Q: The target is the cyanovirin-N domain-containing protein from Hypholoma sublateritium: MQLTTTFIAVFATAFAAFRGAEAQGFGVTCTNPVLSGSILTATCGNGHGGQTNSALDLNACVGLSGGNLVCQSNGDFLAHGCTGCSLIDVVISCDCPGFTFITLDECVTNDFGLLTCS

The starting nanobody, numbered sequentially like the target, is: QVQLQESGGGLVQAGGSLRLSCAASGNIFSILATGWYRQAPGKERELVAGILSDGDARYADSVKGRFTISRDNAKNTVYLQMNSLKPEDTAVYYCAVAVILRTPLRIRKTYWGQGTQVTVSS

Here is the predicted structure of the unmutated complex.
């Protein structure tokens, strides 16, 4: 994890150039999304003709409000009692304890090949 | 781009039945999921029934055995058959449909209906 400050500065400059792409949810530019526990993996376009395999812990992006899955920074949805989660395309569904689902394109974007909370 | 037409609501006596319909039209490539939600005055909106693209259907405990969700893929229409209705089922019912749009980008988006009132009198 050396050079993290240098990478952040470089990525910040590149992020400004592609801000419009970040608004389109990860499903637009990523393929083969898979859910394992709380971890979403996908193969994502990097904006330069290449692809990156990326993983994101959805506890960072998804929470529970009134029994409904919602986009929430550090929402920690599994700690709020969600079980039996599965993924079809970009739709995650769980029992929390009542059945609920959300379109992850609302919560997750592709940031130059990296899955990131919106 | 996508429009949802909800119908089938109304006033019914306790013990009666209603069938709600949610017909989706527009530039739809595929439907990923449909949910029926309800909201009573002063309460949070709750998911009552949902059906995923693989046919998996699930229900809130308060309606299990009384409500059935089904779909007609040829018409892009989802139904909620509501039997043995109770006064506590009184609410505005909304359909929500998660779709992949028929556009070059294949954008994923959720659309909501305007709501249909269901009133169950004792």
């Amino acid at each position: 994890m050396q050079l993290t400050t240098t990478f952040i500065a470089v990525f910040a400059t590149a992020f400004a150039a592609f801000r419009g792409a970040e608004a389109q949810g990860f499903g637009v530019t990523c393929t083969n999304p898979v859910l394992s526990g709380s971890i979403l993996t996908a193969t994502c376009g990097n904006g330069h003709g290449g692809q990156t395999n990326s993983a994101l812990d959805l506890n960072a992006c998804v929470g529970l409000s009134g029994g409904n899955l919602v986009c929430q920074s550090n929402g920690d949805f599994l700690a709020h009692g969600c079980t039996g989660c599965s993924l079809i395309d970009v739709v995650i569904s769980c029992d929390c304890p009542g059945f609920t689902f959300i379109t992850l394109d609302e919560c997750v974007t592709n940031d130059f090949g990296l899955l990131t909370c919106s | 781009q996508v429009q949802l037409q909800e119908s089938g609501g109304g006033l019914v006596q306790a013990g009666g039945s209603l069938r709600l319909s949610c017909a989706a039209s527009g530039n739809i490539f595929s439907i990923l999921a449909t949910g029926w939600y309800r909201q009573a005055p002063g309460k949070e909106r709750e998911l009552v029934a949902g059906i995923l693209s693989d046919g998996d259907a699930r229900y809130a405990d308060s309606v299990k055995g009384r409500f059935t969700i089904s779909r007609d893929n040829a018409k892009n229409t989802v139904y909620l058959q509501m039997n043995s209705l109770k006064p506590e089922d009184t609410a505005v019912y909304y359909c929500a449909v998660a779709v992949i749009l028929r556009t070059p980008l294949r954008i994923r988006k959720t659309y909501w209906g305007q709501g249909t009132q269901v009133t169950v009198s004792s």

A: Every structure and outcome here is predicted, with no binding measurements involved.

Q: What happens in round 1, with A33V in the binder's CDR1, R58H in CDR2, and R108I and T110K in CDR3?

A: Predicted binding is greatly reduced. Binder R58 loses its salt bridge to target D95, R108 its salt bridge to D89 and hydrogen bond to the G27 backbone, and T110 its hydrogen bond to T103. A new bridge from binder R106 to D89 apparently cannot compensate. The start remains the parent, the best design so far.

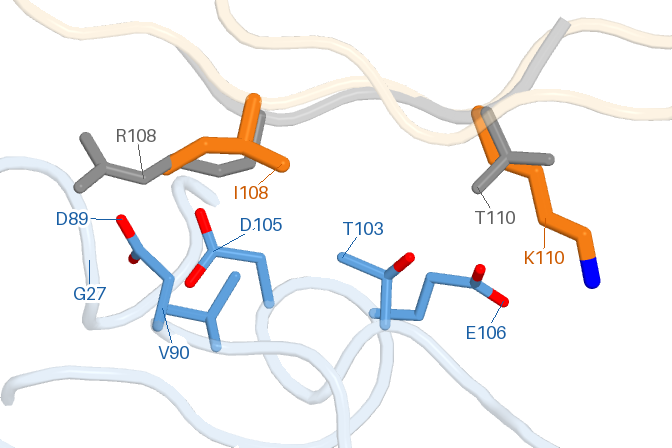
R108I and T110K near target G27, D89 and T103, with old side chains gray, new ones orange and target residues blue. The close-ups each come from a single predicted structure, whose polar contacts are dashed; a bond that most other predictions lack is treated as absent in the text.

Q: What about R58L with R108F?

A: This pair is predicted to bind far worse. Neither replacement can form a salt bridge with target D95 or D89, a plausible cost, but no reliable pose emerges to confirm it.

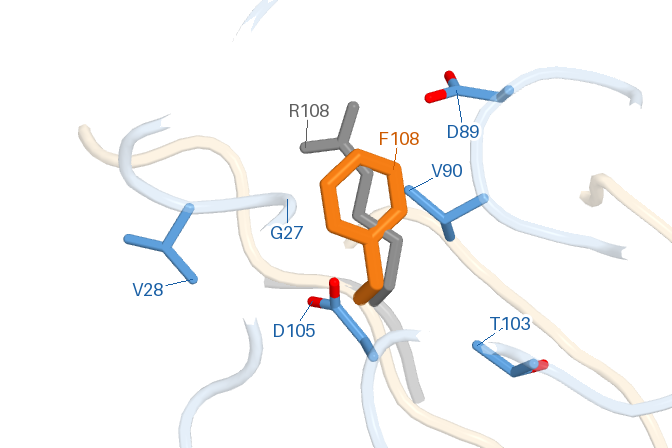
R108F beside target D89, V90 and D105.

Q: And L52V in CDR2 with A98S in CDR3?

A: Predicted binding is improved, making this the parent. Binder V52 keeps target I88 and trades F99 for V91 and F101, all hydrophobic strand residues. Where A98 only grazed the target, serine's hydroxyl hydrogen-bonds to T103. Either mutation could be responsible.

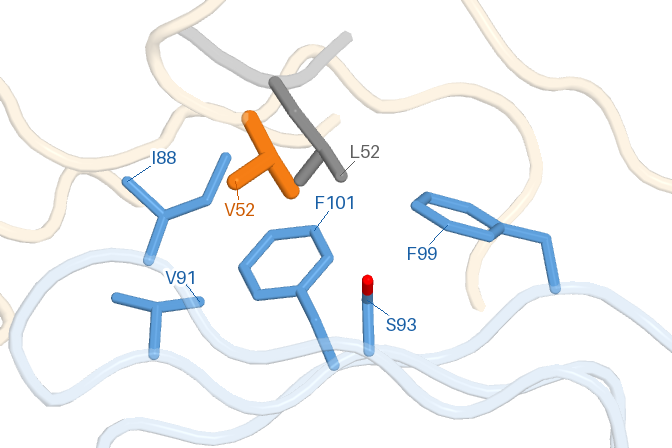
L52V among target I88, V91, F99 and F101.

Q: What does L32K in CDR1 do?

A: It sharply reduces predicted binding. Binder L32 rests against target D89 and V91, whereas the lysine variant has no dependable pose. Despite the nearby acid, this spot seems to need a hydrophobic side chain.

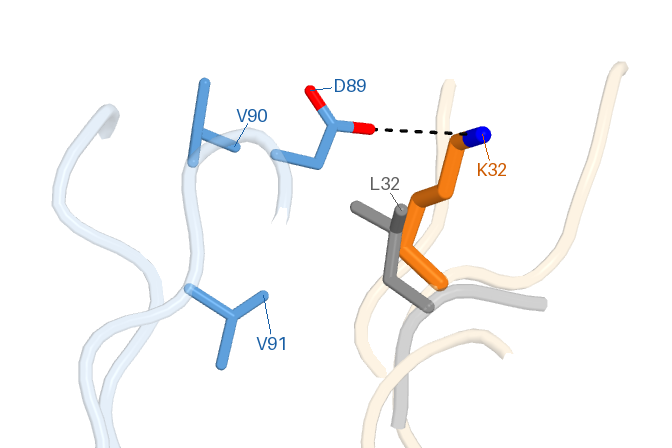
L32K beside target D89, V90 and V91.

Q: How does R58W fare in round 5?

A: It is predicted to bind worse. Tryptophan keeps contact with target F99 and adds G98, but loses the D95 salt bridge. A bulky neutral ring may be a poor match beside that acid.

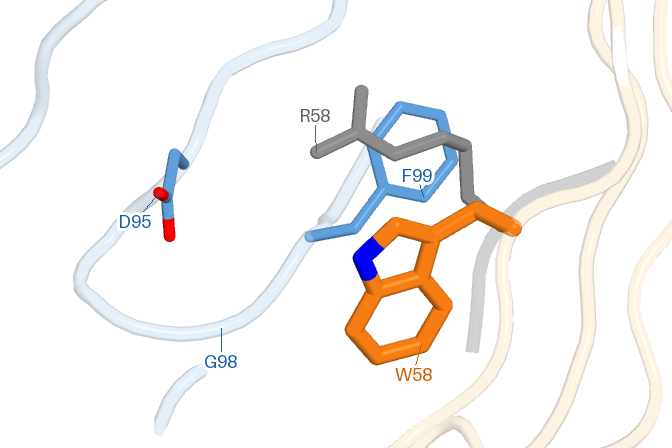
R58W with target D95, G98 and F99.

Q: What about G50W, V52W and R58H in CDR2, plus I100K in CDR3?

A: Predicted binding is much reduced, and the binder cannot be placed with confidence. In the parent, G50 and V52 face target F99 and F101, and I100 skims D89. Tryptophans might overcrowd that surface, though no mutation is isolated.

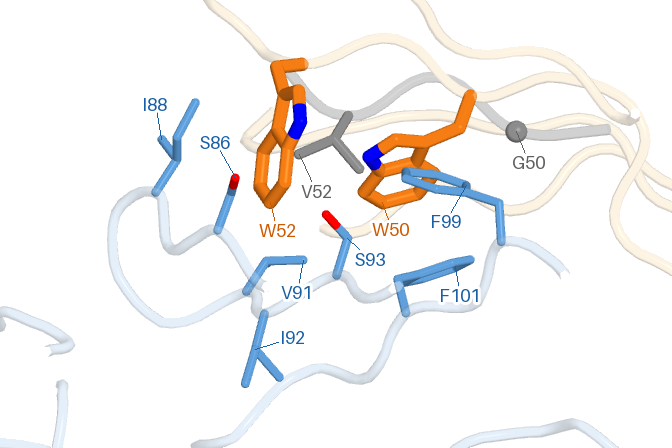
V52W and G50W near target I88, V91, F99 and F101.

Q: And R58K alone?

A: Predicted binding is essentially unchanged, so the parent stays. Lysine still lies against target F99 but makes no bridge to D95. That bridge thus looks dispensable, and tryptophan's drawback may instead be its bulk or lack of charge.

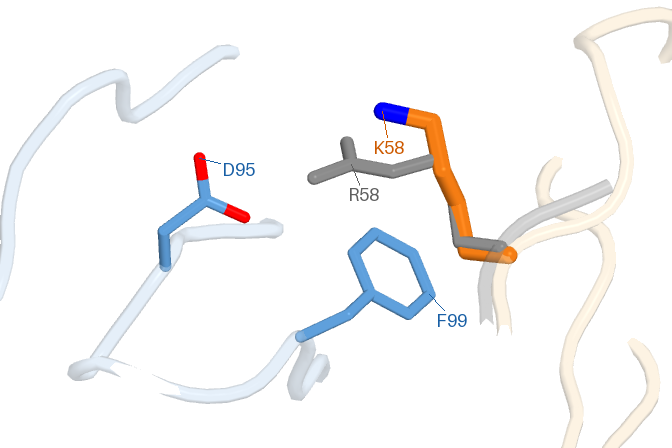
R58K beside target D95 and F99.

Q: What if R108Y accompanies R58K?

A: The design is predicted to bind far worse. Binder Y108 touches target G27, V90 and D105, but offers D89 a hydrogen bond in place of a salt bridge, and binder L105 leaves target V28. Since R58K alone is neutral, this points to R108Y.

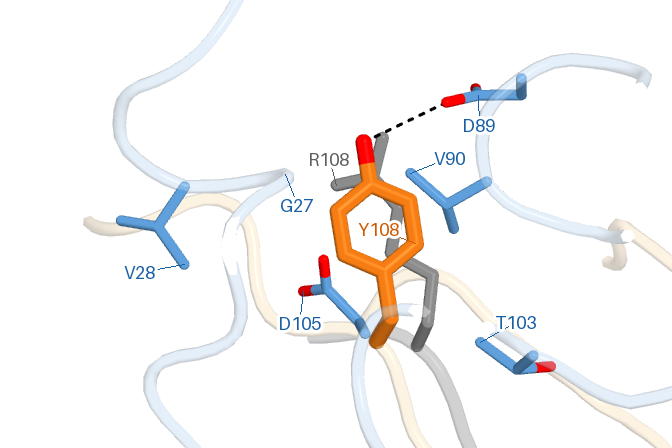
R108Y among target G27, D89, V90 and D105.

Q: Round 9 pairs D54S in CDR2 with I100V. What follows?

A: A large reduction in predicted binding. Binder D54 has no stable contact and S54 only brushes target I88, while V100 gives up a faint touch on D89. Elsewhere, binder A33 and V52 lose target V91, and framework E44 loses its bond to the G66 backbone, so the effect may be indirect.

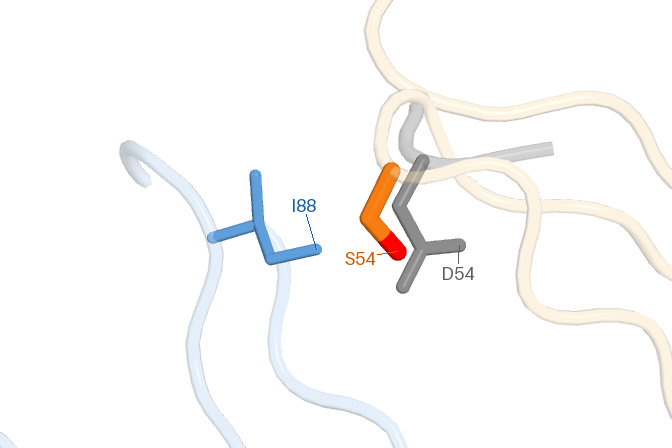
D54S beside target I88.

Q: How about G35N in CDR1 with V52Y?

A: It is predicted to bind much worse, with no trustworthy pose. Binder G35 and V52 both lie by target F101, where larger side chains may not fit.

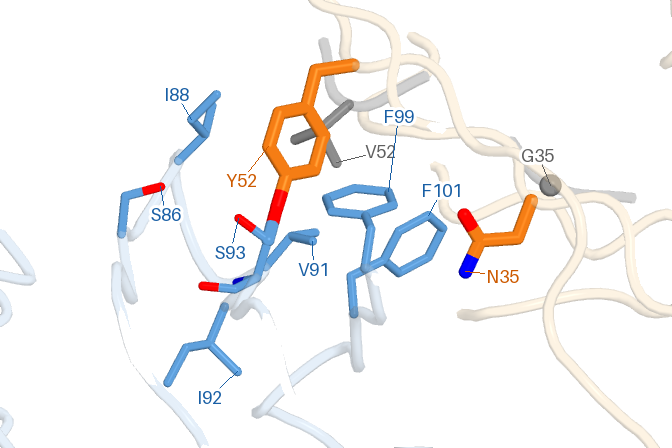
V52Y and G35N near target I88, V91, F99 and F101.

Q: And G35Y with D54R?

A: Predicted binding is strongly reduced. Binder Y35 presses on target F101 and hydrogen-bonds to T103, while R54 hardly reaches F99. However, the binder shifts, and its A33 loses target V91 and F101. The new contacts seem to come at the expense of the original fit.

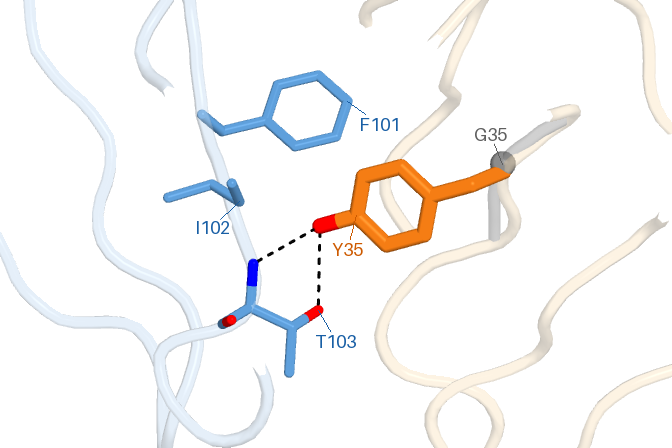
G35Y near target F101 and T103, with the old binder laid onto the new pose.

Q: What do I107Y and R108L do in CDR3?

A: They greatly reduce predicted binding. Binder Y107 engages target helix residues Q24 and V28, but L108 loses D89 and V90, and T110 no longer bonds to T103. Binder R106 picks up D89, as in round 1, and again seems an inadequate substitute.

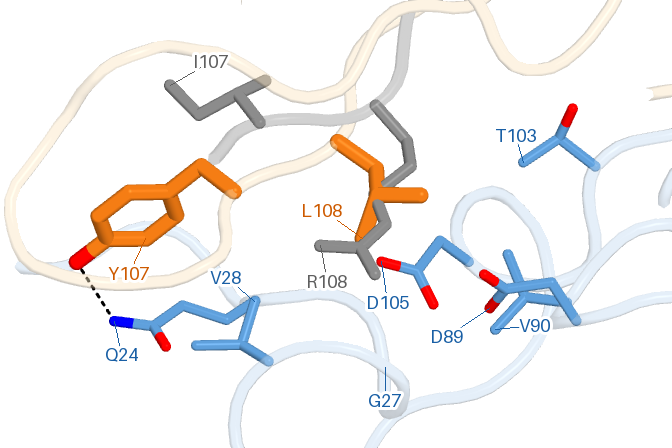
R108L and I107Y near target Q24, V28, D89 and D105.

Q: Round 13 combines L32V and T34H in CDR1 with R58F and I107G. How does it do?

A: It is predicted to bind far worse. The mutations could disturb binder L32's packing on target V91 and remove the charge near D95, but without a credible pose the cause stays open.

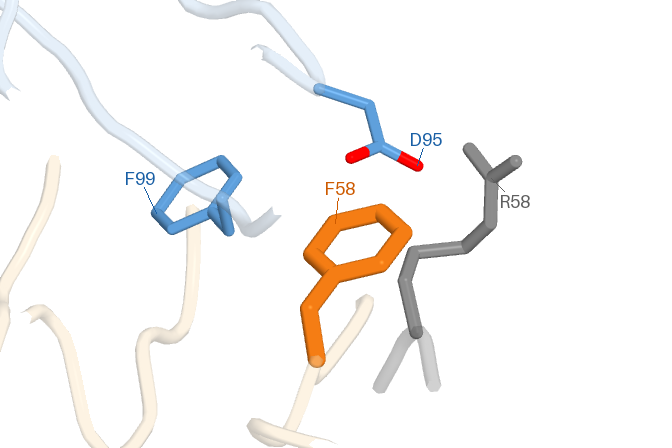
R58F beside target D95 and F99.

Q: What about V99A in CDR3?

A: Predicted binding is improved, and this becomes the parent. Neither side chain at binder position 99 holds a target contact. Binder V52 gains target F99 while A33 loses V91, so the loops may settle differently, but the contacts give no clear explanation.

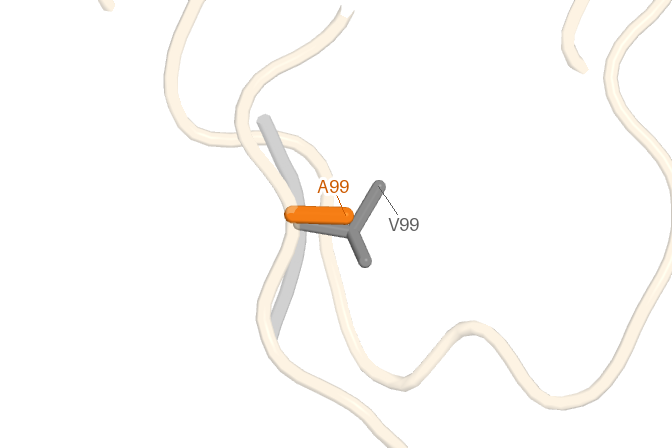
V99A, with no target residue close enough to draw.

Q: And V52A with S53R in CDR2?

A: Predicted binding is heavily reduced. Binder V52 nestles among target I88, V91, F99 and F101, whereas alanine scarcely reaches I88. Position 53 touches I88 either way, so lost hydrophobic packing is the likelier cause, though it is not isolated.

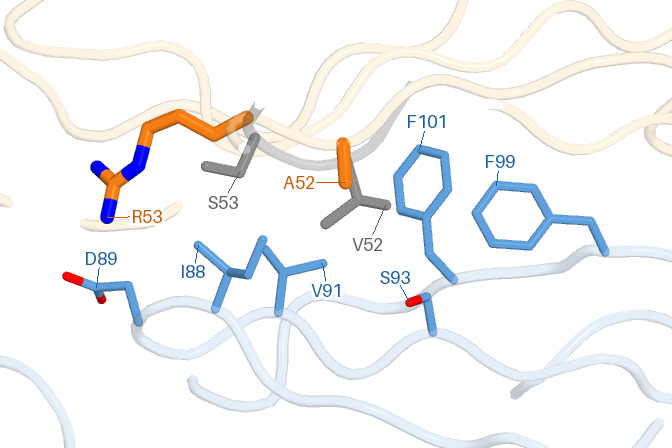
V52A and S53R near target I88, V91, F99 and F101.

Q: What does R102D in CDR3 do?

A: It leaves predicted binding about the same, and the parent is kept. Neither residue engages the target consistently, which probably explains why reversing the charge is tolerated.

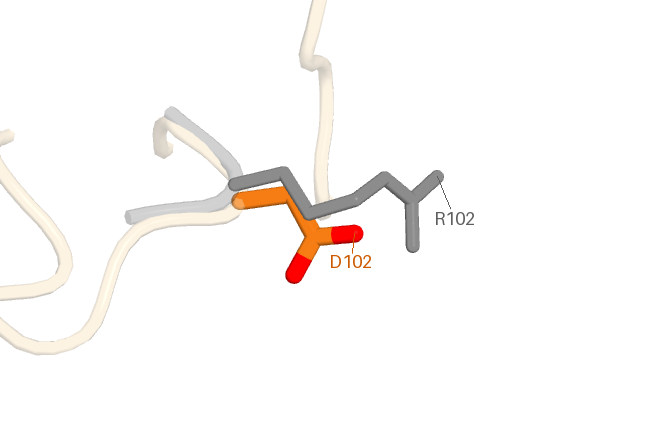
R102D, with no target residue near enough to show.

Q: How do S98T and R108K fare?

A: Together they are predicted to bind far worse. Binder K108 keeps the salt bridge to target D89 but loses the G27 backbone bond. Binder T98 touches target T103 without hydrogen-bonding, and T110 loses its bond there too. Even conservative swaps apparently can upset hydrogen-bond geometry.

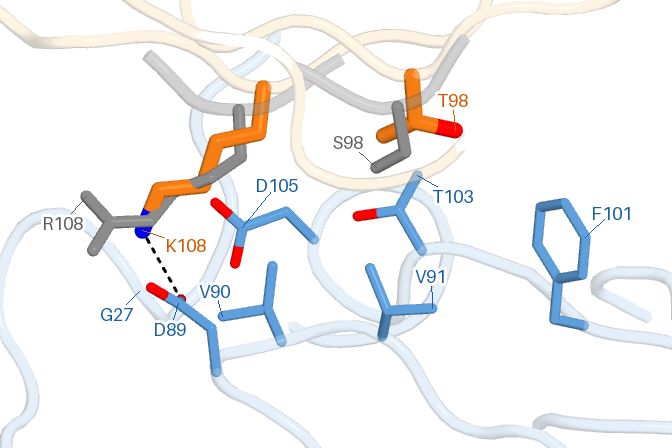
R108K and S98T near target G27, D89 and T103.

Q: What about F29Y and S30R in CDR1, with V52L and T110S?

A: This design is predicted to bind better and becomes the parent. Binder Y29, like F29, has no lasting contact, and R30 just grazes target I88. The restored L52 covers target I88 and F99, while S110 keeps threonine's hydrogen bonds to T103 and E106. No single mutation clearly accounts for the gain.

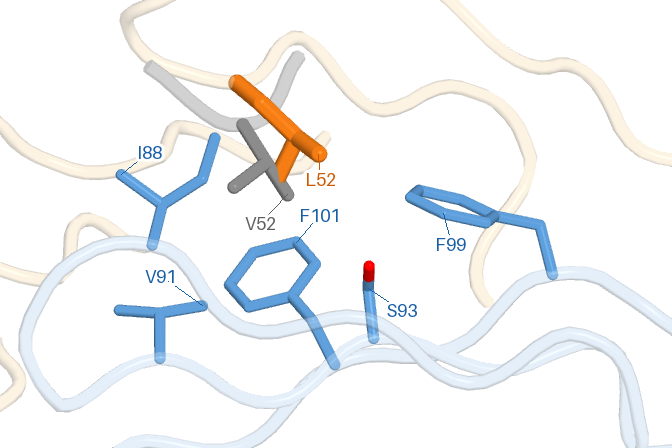
V52L among target I88, V91, F99 and F101.

Q: And A33V and G35S in CDR1, with I100T and K109H in CDR3?

A: Predicted binding is greatly reduced. Binder V33 and S35 both contact target F101, while positions 100 and 109 lose faint contacts. The pose moves: binder R30 gains a bridge to target D89, but R45 loses its bond to N68, L105 its contact with V28, and R108 its bond to G27. Added bulk near F101 may displace the binder.

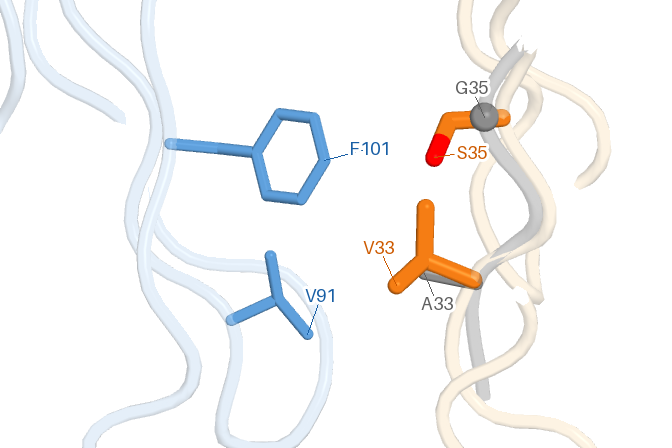
A33V and G35S near target V91 and F101, with the old binder laid onto the new pose.

Q: Which design is best overall?

A: The round 18 design, carrying F29Y, S30R, A98S, V99A and T110S. It has a confidently modelled interface and is predicted to bind far better than the start: QVQLQESGGGLVQAGGSLRLSCAASGNIYRILATGWYRQAPGKERELVAGILSDGDARYADSVKGRFTISRDNAKNTVYLQMNSLKPEDTAVYYCAVSAILRTPLRIRKSYWGQGTQVTVSS

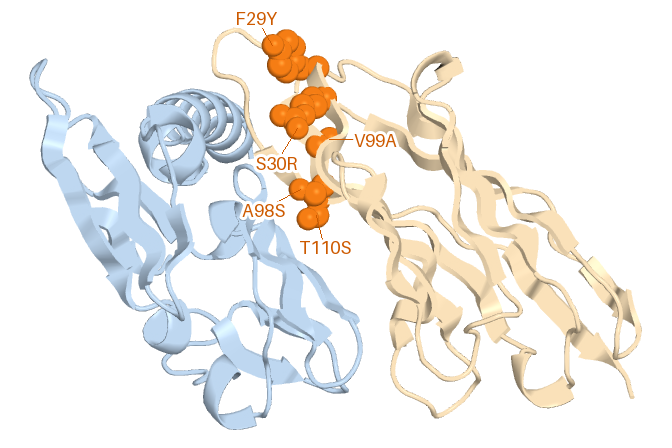
The final complex, with the target pale blue, the binder pale orange and side chains that differ from the start as orange spheres.

Q: What does this target want from a binder?

A: The predictions favor moderately sized hydrophobic side chains against target I88, V91, F99 and F101: leucine at binder position 32 and leucine or valine at 52, with A33, G35 and G50 kept small. At binder position 58, near target D95 and F99, arginine or lysine serves.

In CDR3 they favor R108, which can pair with target D89 while bonding to the G27 backbone, along with serine at 98 and serine or threonine at 110 for hydrogen bonds to target T103 and E106. Alanine is preferred to valine at binder position 99, apparently indirectly.

They disfavor lysine at binder position 32, tryptophan at 58 and replacing R108. Alanine or aromatics at 52 and added bulk at 35 also look best avoided, although that evidence comes only from combined mutations.